# Fitting a helical minibinder to a GIY-YIG nuclease

How can a small protein cover exposed hydrocarbon while accommodating the charges beside it? That is the problem at this site on a GIY-YIG nuclease family protein from Pseudomonadota, where leucines and methionines lie among glutamates and lysines, across helices and loops.

Target sequence: MYEINNLIALEKELRKTMRTEYVNFFSAHDYTKESKLVTSREVRSLDDADAIYYGTGLYVIMSDYRLEVNKCSMTIDGLKAIYRGHCYTVKNRLKSHLFNDNYRSYLSEKEVRYDVCMKLDDKNGINICDEPYSDYRWMVVTHKMKGSSKIMREQAEIAFDEVFGRPLGSREAGRLDV

Starting binder, 64 residues: MSEKEKELIKQIQEINKKIVKRGKITIEDVRKLARLLFALVIDGDGDENNVSAYYKNLEDLLSQ

Predicted starting complex, target first:
């Protein structure tokens, strides 16, 4: 049996250790090269999104949309991170962020997932085939995290923001929905 | 299962055995387990059910 103060300390150590490992990972990772676990893909249409990793992970949406006001330091080929998130089904989540009116129509009968999308221009989710977004470049970066817990992915979000800064369209890292 | 993944799982199992024998979990145990679970996600290419099971066991120990 553990005292409550010991349990609090153990939980803090778990979160701190996971966060530290992800800080080290993000600080050291070379995003100009693809790897087994980290892939990047430019996206212009739903067909392009079919090759995106389906499973569990942390994903990043990259773009040159609003580049001058985007303070995130994660940069690939002139694009900056504009959103980061995590989920169990990265491909589907990215489709809902970037092709929302098609994806929203498909999911309207199942409920619930569309209110957790990137907020740009007072919209939840966008369609990058529509103006003004079609005038810009869009890339997705996926970090495969098979078997990861929600706590681990939350610490990865916090670590991402610690290393690169919070992307323009993202909410505060590690927060539980209240 | 890769040799890297097997070695990581072996280390997790050894720490879990020590926790059971002592009857309590320490800060050092949590640090080591968290690093090993991180390594399974990054370096492992095995069954994601195995990774989830070891993480769930750690969560259960912390919830007692």
């Amino acid at each position: 049996m553990y005292e409550i103060n010991n349990l609090i300390a153990l939980e803090k150590e778990l979160r701190k250790t996971m966060r530290t490992e992800y800080v080290n990972f993000f600080s050291a990772h070379d995003y100009t090269k693809e790897s087994k676990l980290v892939t990047s893909r430019e996206v212009r249409s739903l067909d392009d999104a079919d090759a995106i990793y389906y499973g569990t992970g942390l994903y990043v949406i990259m773009s040159d949309y609003r580049l001058e006001v985007n303070k995130c330091s994660m940069t690939i080929d002139g694009l900056k991170a504009i959103y980061r998130g995590h989920c169990y089904t990265v491909k589907n989540r990215l489709k809902s962020h970037l092709f929302n009116d098609n994806y929203r129509s498909y999911l309207s009968e199942k409920e619930v997932r569309y209110d957790v999308c990137m907020k740009l221009d007072d919209k939840n989710g966008i369609n990058i085939c529509d103006e003004p977004y079609s005038d810009y470049r869009w890339m997705v970066v996926t970090h495969k995290m098979k078997g990861s817990s929600k706590i681990m992915r939350e610490q990865a979000e916090i670590a991402f923001d610690e290393v690169f800064g919070r992307p323009l369209g993202s909410r505060e890292a590690g927060r539980l929905d209240v | 299962m890769s040799e890297k993944e097997k070695e990581l799982i072996k280390q997790i199992q050894e720490i879990n055995k020590k926790i059971v024998k002592r009857g309590k979990i320490t800060i050092e145990d949590v640090r080591k387990l968290a690093r090993l679970l991180f390594a399974l996600v990054i370096d492992g290419d095995g069954d994601e059910n195995n990774v989830s099971a070891y993480y769930k066991n750690l969560e259960d120990l912390l919830s007692q």

All structures and outcomes here are computed, and none has been confirmed by experiment. Each candidate adds binder mutations to the parent sequence, the best design so far, and is compared with it.

## The faces of binder helices 2 and 3

What does L58S do in helix 3?

Prediction: It scores far below the parent sequence. Binder Leu58 only grazes target Leu14, yet with serine there is no reliable binding pose. So light a contact hardly explains the loss; leucine may also support the binder's own core.

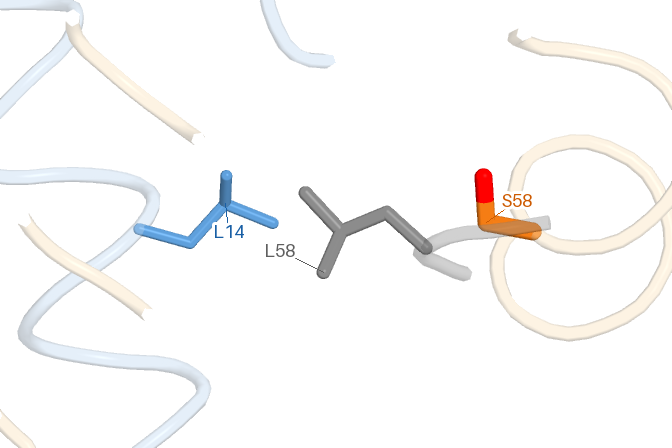
L58S near target Leu14, overlaid on the parent's pose, with the old side chain gray, the new one orange and target residues blue. Throughout, dashed lines are the polar contacts of just the one model drawn; the discussion ignores those that don't recur across predictions.

How do F38L and I42V fare together in helix 2?

Prediction: The pair is computed to be strongly unfavorable. Binder Phe38 lies against target Glu21 and Tyr22, and binder Ile42 against target Leu37. With both shortened, the binder finds no dependable placement. Lost nonpolar bulk is a plausible cause, though neither mutation is tested alone.

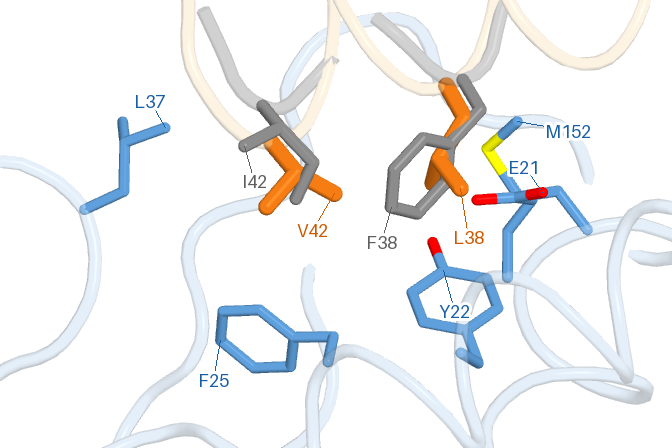
F38L and I42V with target Glu21, Tyr22, Phe25, Leu37 and Met152.

What follows from L62G, near the end of helix 3?

Prediction: The candidate scores far below its parent. Binder Leu62 rests on target Leu10, whereas glycine keeps no consistent contact. Removing the side chain probably uncovers a hydrophobic patch and may loosen the helix.

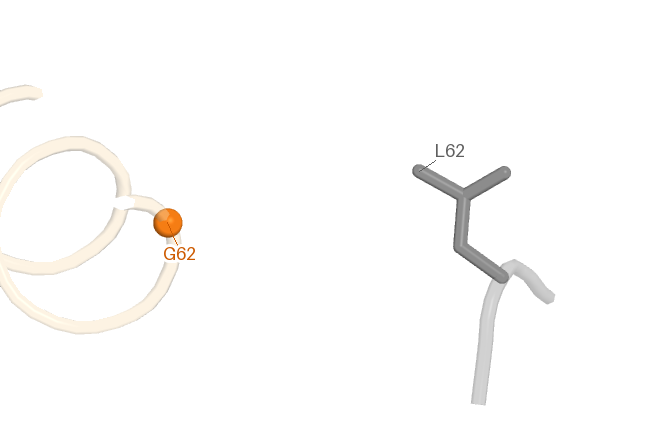
L62G, with the old binder overlaid on the new pose and no target residue near enough to draw.

## The loop, the start of helix 2 and the middle of helix 3

Does I25L matter in the loop before helix 2?

Prediction: It scores level with the parent sequence, which is retained. Binder Ile25 touches target Tyr2 and hydrogen-bonds to it through the backbone. Leucine meets target Leu10 instead, while binder Tyr55 gains target Leu14. The exchanges seem to balance.

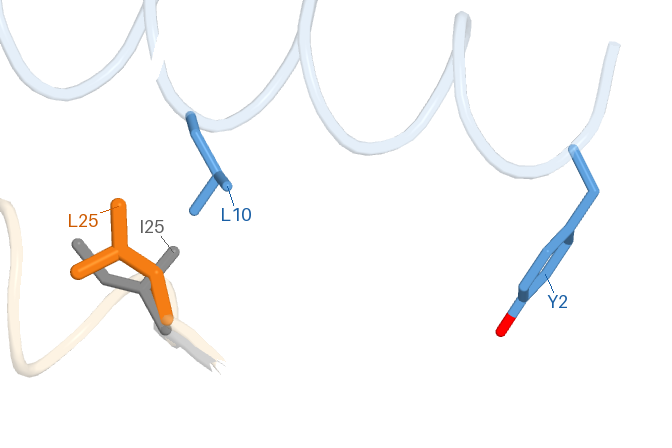
I25L with target Tyr2 and Leu10.

What happens with I27L in helix 2 and E59Q in helix 3?

Prediction: The combination is computed to be favorable and becomes the parent sequence. Binder Leu27 covers target Ala9, Leu10 and Glu13, just as isoleucine does. Binder Glu59 skims target Ser149 and Ile151; glutamine skims only Ile151. These contacts do not explain the gain. Leucine's greater helix preference or the removed charge could contribute, but their effects cannot be separated.

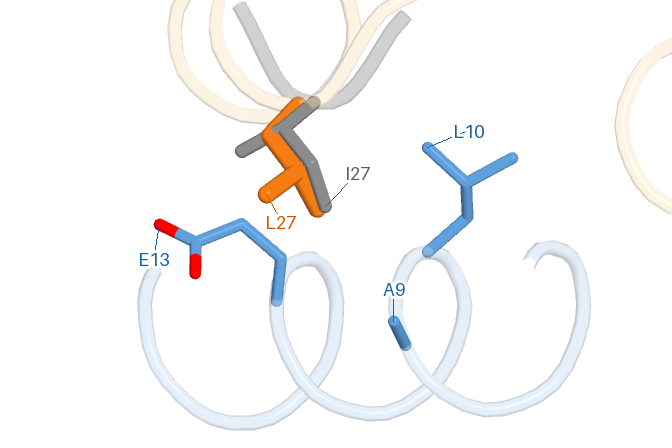
I27L with target Ala9, Leu10 and Glu13.

Where does Y55D, midway along helix 3, leave the design?

Prediction: It scores far below the parent. Binder Tyr55 leans on target Met18 and Ser149 and hydrogen-bonds to the serine. Aspartate holds no lasting contact, and the binder shifts. A short, charged group presumably cannot replace a ring that offers both nonpolar surface and a distant hydroxyl.

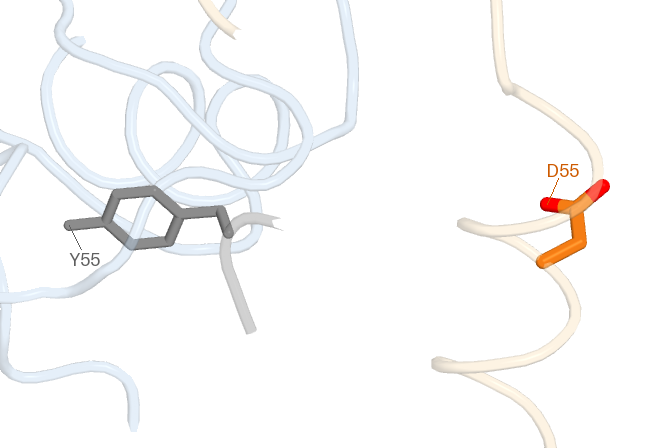
Y55D, with the old binder overlaid on the new pose and no target residue within drawing range.

What is the effect of L27E at the start of helix 2?

Prediction: This mutation is computed to be unfavorable. Glutamate keeps leucine's contacts with target Leu10 and Glu13 but loses Ala9, and brings its negative charge close to that of Glu13. Repulsion and poorer nonpolar coverage likely outweigh a new salt bridge between binder Asp45 and target Lys36.

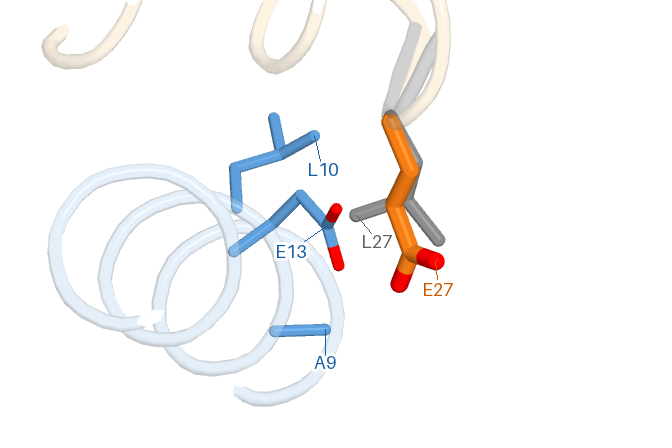
L27E with target Ala9, Leu10 and Glu13.

## The ends of helix 3 and the length of helix 2

How do E48S and L62Q act at opposite ends of helix 3?

Prediction: Together they score far below the parent sequence. Binder Glu48 lies along target Lys146, while serine merely brushes target Gly147. At binder position 62, glutamine meets target Leu7 in place of Leu10. Losing an acid beside a lysine could be costly, as could placing an amide among leucines; the blame cannot be divided.

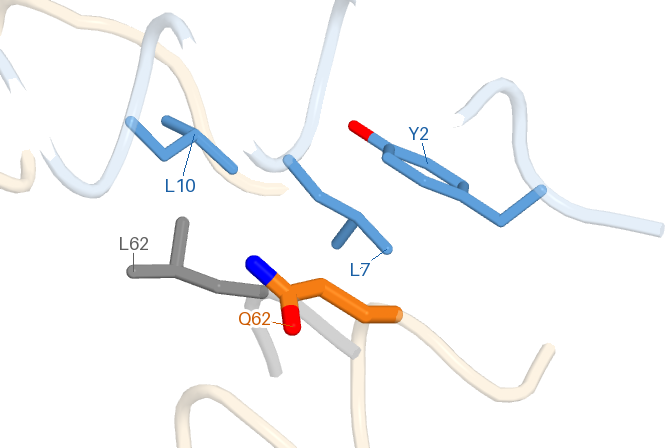
L62Q with target Tyr2, Leu7 and Leu10, the old binder overlaid on the new pose.

What comes of reversing a helix 2 charge with R31E?

Prediction: The reversal is computed to be highly unfavorable. Binder Arg31 forms a salt bridge with target Glu13 and touches target Thr17. Glutamate yields no trustworthy pose, probably because an attraction becomes a repulsion.

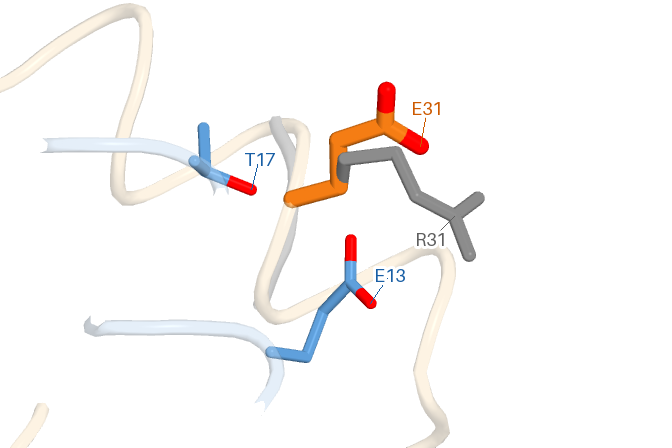
R31E with target Glu13 and Thr17.

And D43S, at the end of helix 2?

Prediction: The effect is computed to be neutral, so the parent stays. Binder Asp43 just reaches target Leu37, and serine just reaches target Lys36. Binder Asp45 gains a salt bridge to that lysine and binder Glu48 meets target Gly147, without net benefit. Position 43 appears peripheral.

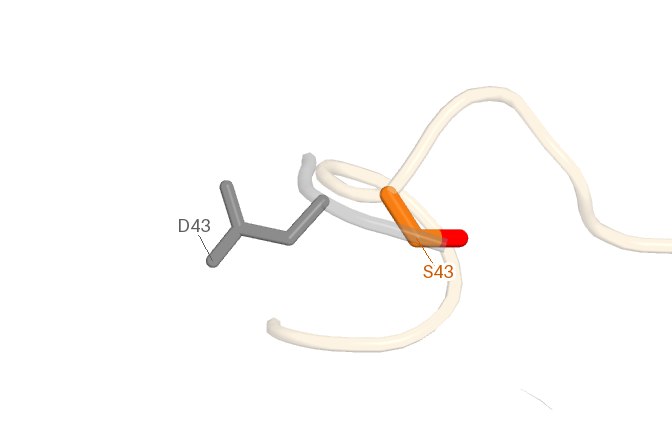
D43S, with no target residue close enough to show.

How does V41L fare late in helix 2?

Prediction: It scores above the parent sequence and replaces it. Leucine keeps valine's partners, target Met145, Ser148 and Met152. Nearby, binder Ser52 gains target Gly147, and binder Tyr55 trades target Met18 for Met152. The extra carbon may fill the space between the methionines more fully, and leucine also suits a helix better.

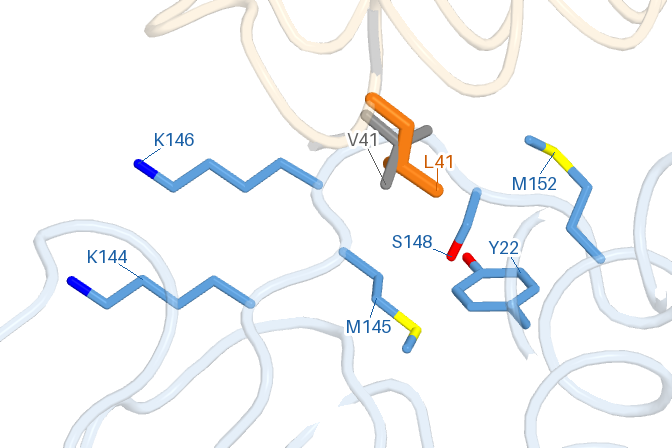
V41L with target residues including Tyr22, Met145, Ser148 and Met152.

## The center of helix 2 and the face of helix 3

What does F38N do in helix 2?

Prediction: The candidate scores far below its parent. Binder Phe38 now nestles among target Met18, Glu21, Tyr22 and Phe25. Asparagine leaves the placement uncertain, suggesting that a small amide cannot stand in for a broad hydrophobic ring.

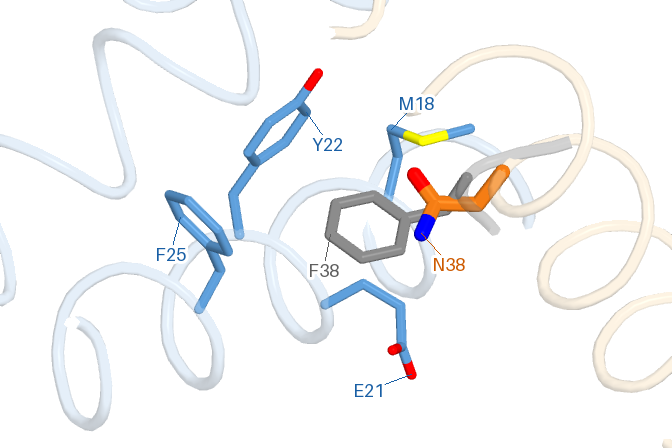
F38N overlaid on the parent's pose, with target Met18, Glu21, Tyr22 and Phe25.

What about V51T, a swap of similar shapes in helix 3?

Prediction: It is computed to be strongly unfavorable. Binder Val51 fits against target Gly147 and Met152; threonine only skirts target Lys146 and Gly147. Contact with target Leu14 also passes from binder Leu58 to Leu62. Threonine replaces a methyl with a hydroxyl, which is probably costly to shield from water here.

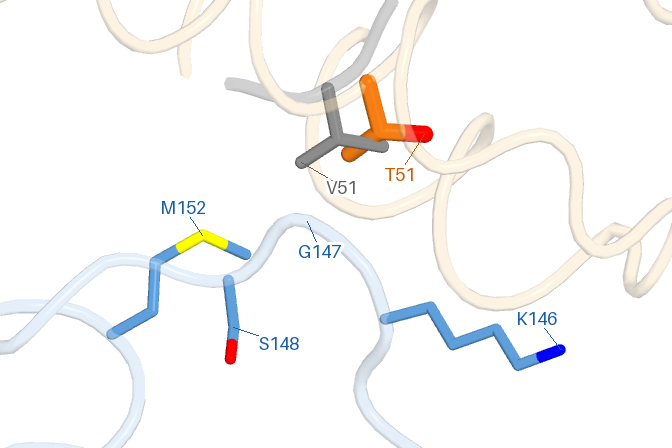
V51T with target Lys146, Gly147, Ser148 and Met152.

What does L62M bring to the end of helix 3?

Prediction: The mutation is computed to be favorable and is carried forward. Leucine contacts target Leu10, while methionine spreads over target Leu10, Glu11 and Leu14. Binder Leu58 gives up target Leu14 and binder Ser52 loses target Gly147, but the longer, flexible, nonpolar side chain seems to more than compensate.

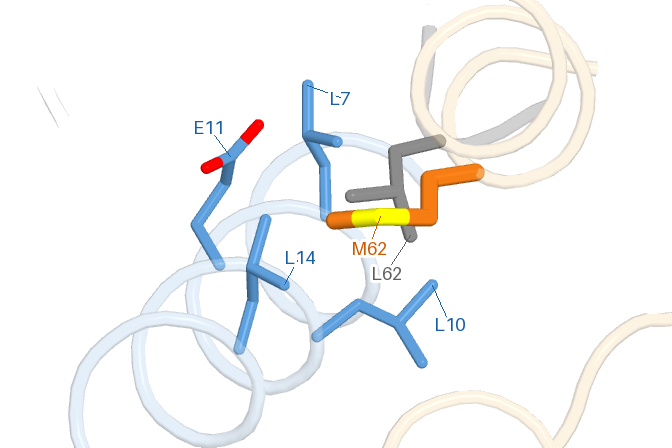
L62M with target Leu7, Leu10, Glu11 and Leu14.

## The target-facing side of helix 2

How does F38H, one ring for another, compare?

Prediction: It scores far below the parent sequence. Binder Phe38 sits against target Glu21, Tyr22 and Phe25, whereas histidine gives no credible pose. Aromaticity alone seems insufficient: every replacement tried here is smaller than phenylalanine, and histidine is also more polar.

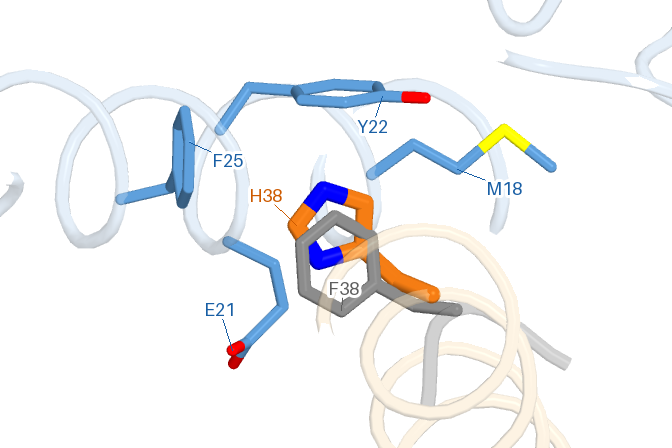
F38H with target Met18, Glu21, Tyr22 and Phe25.

What results from A34K in helix 2 with Q59R in helix 3?

Prediction: The pair is computed to be highly unfavorable. Binder Ala34 sits against target Thr17, and binder Gln59 grazes target Ile151. The candidate has no well-defined pose. Lysine may crowd a space sized for a methyl group, although arginine could share responsibility.

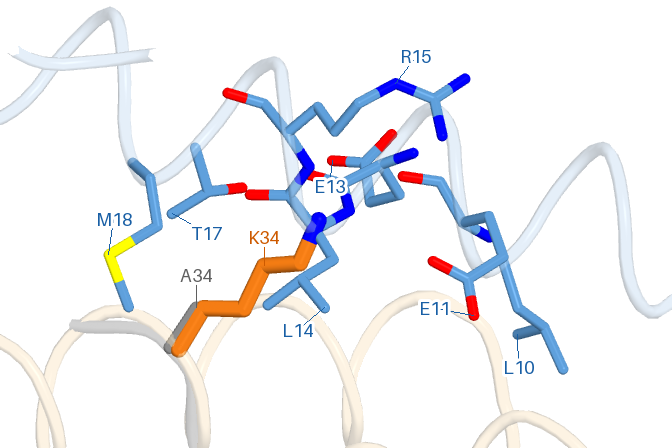
A34K overlaid on the parent's pose, with target residues including Glu13, Leu14, Thr17 and Met18.

What happens with V30M, one helical turn earlier?

Prediction: It scores far below the parent. Binder Val30 tucks against target Leu10, Glu13 and Leu14, and with methionine the binder cannot be placed reliably. Both residues are nonpolar, so excess length in a snug space is the likely problem.

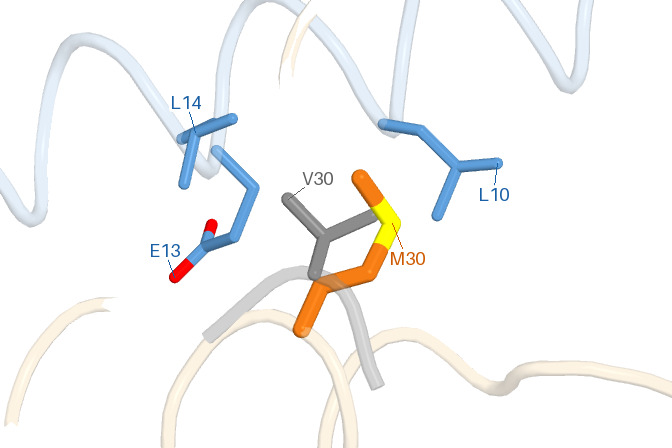
V30M with target Leu10, Glu13 and Leu14.

What does L27Y do at the start of helix 2?

Prediction: It scores on a par with the parent sequence and is not kept. Tyrosine covers target Ala9, Leu10 and Glu13 as leucine does, and binder Asp45 again pairs with target Lys36. There seems to be room for a ring, but no reward for it.

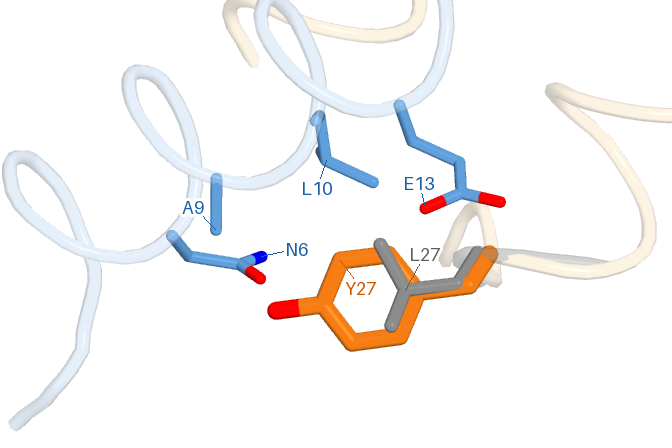
L27Y with target Asn6, Ala9, Leu10 and Glu13.

## The whole interface

The best design carries I27L, V41L, E59Q and L62M. It scores far above the starting binder, with a confidently predicted interface.

Final sequence: MSEKEKELIKQIQEINKKIVKRGKITLEDVRKLARLLFALLIDGDGDENNVSAYYKNLQDLMSQ

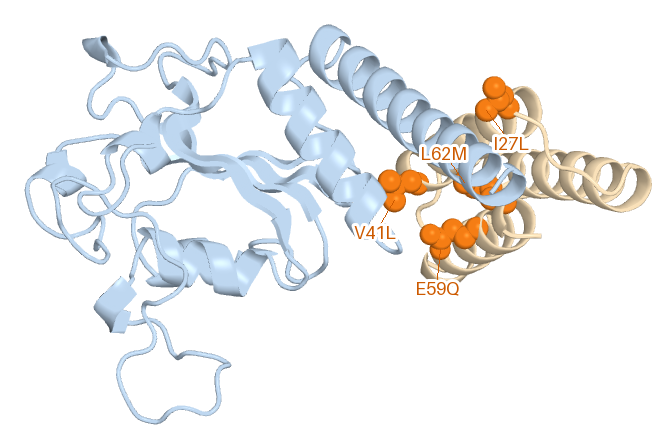
The final complex, target pale blue and binder pale orange, with side chains that differ from the start as orange spheres.

The predictions favor nonpolar side chains sized to each spot. On the binder, these are compact Val30 and longer Met62 against target Leu10 and Leu14, Leu41 beside target Met145, and Val51 against target Gly147. Binder position 27 accepts leucine or tyrosine, while Ala34 probably needs to stay small.

Large rings are favored at binder Phe38, facing target Tyr22 and Phe25, and binder Tyr55, facing target Leu14, Ser149 and Met152. Positive charge suits binder Arg31 opposite target Glu13. Binder Arg35 similarly pairs with target Glu21, though that position is untested.

The predictions argue against acids near target Glu13, extra length at binder position 30, glycine at 62, and the polar replacements tried at 38, 51, 55 and 58, even where a side chain makes little direct contact with the target.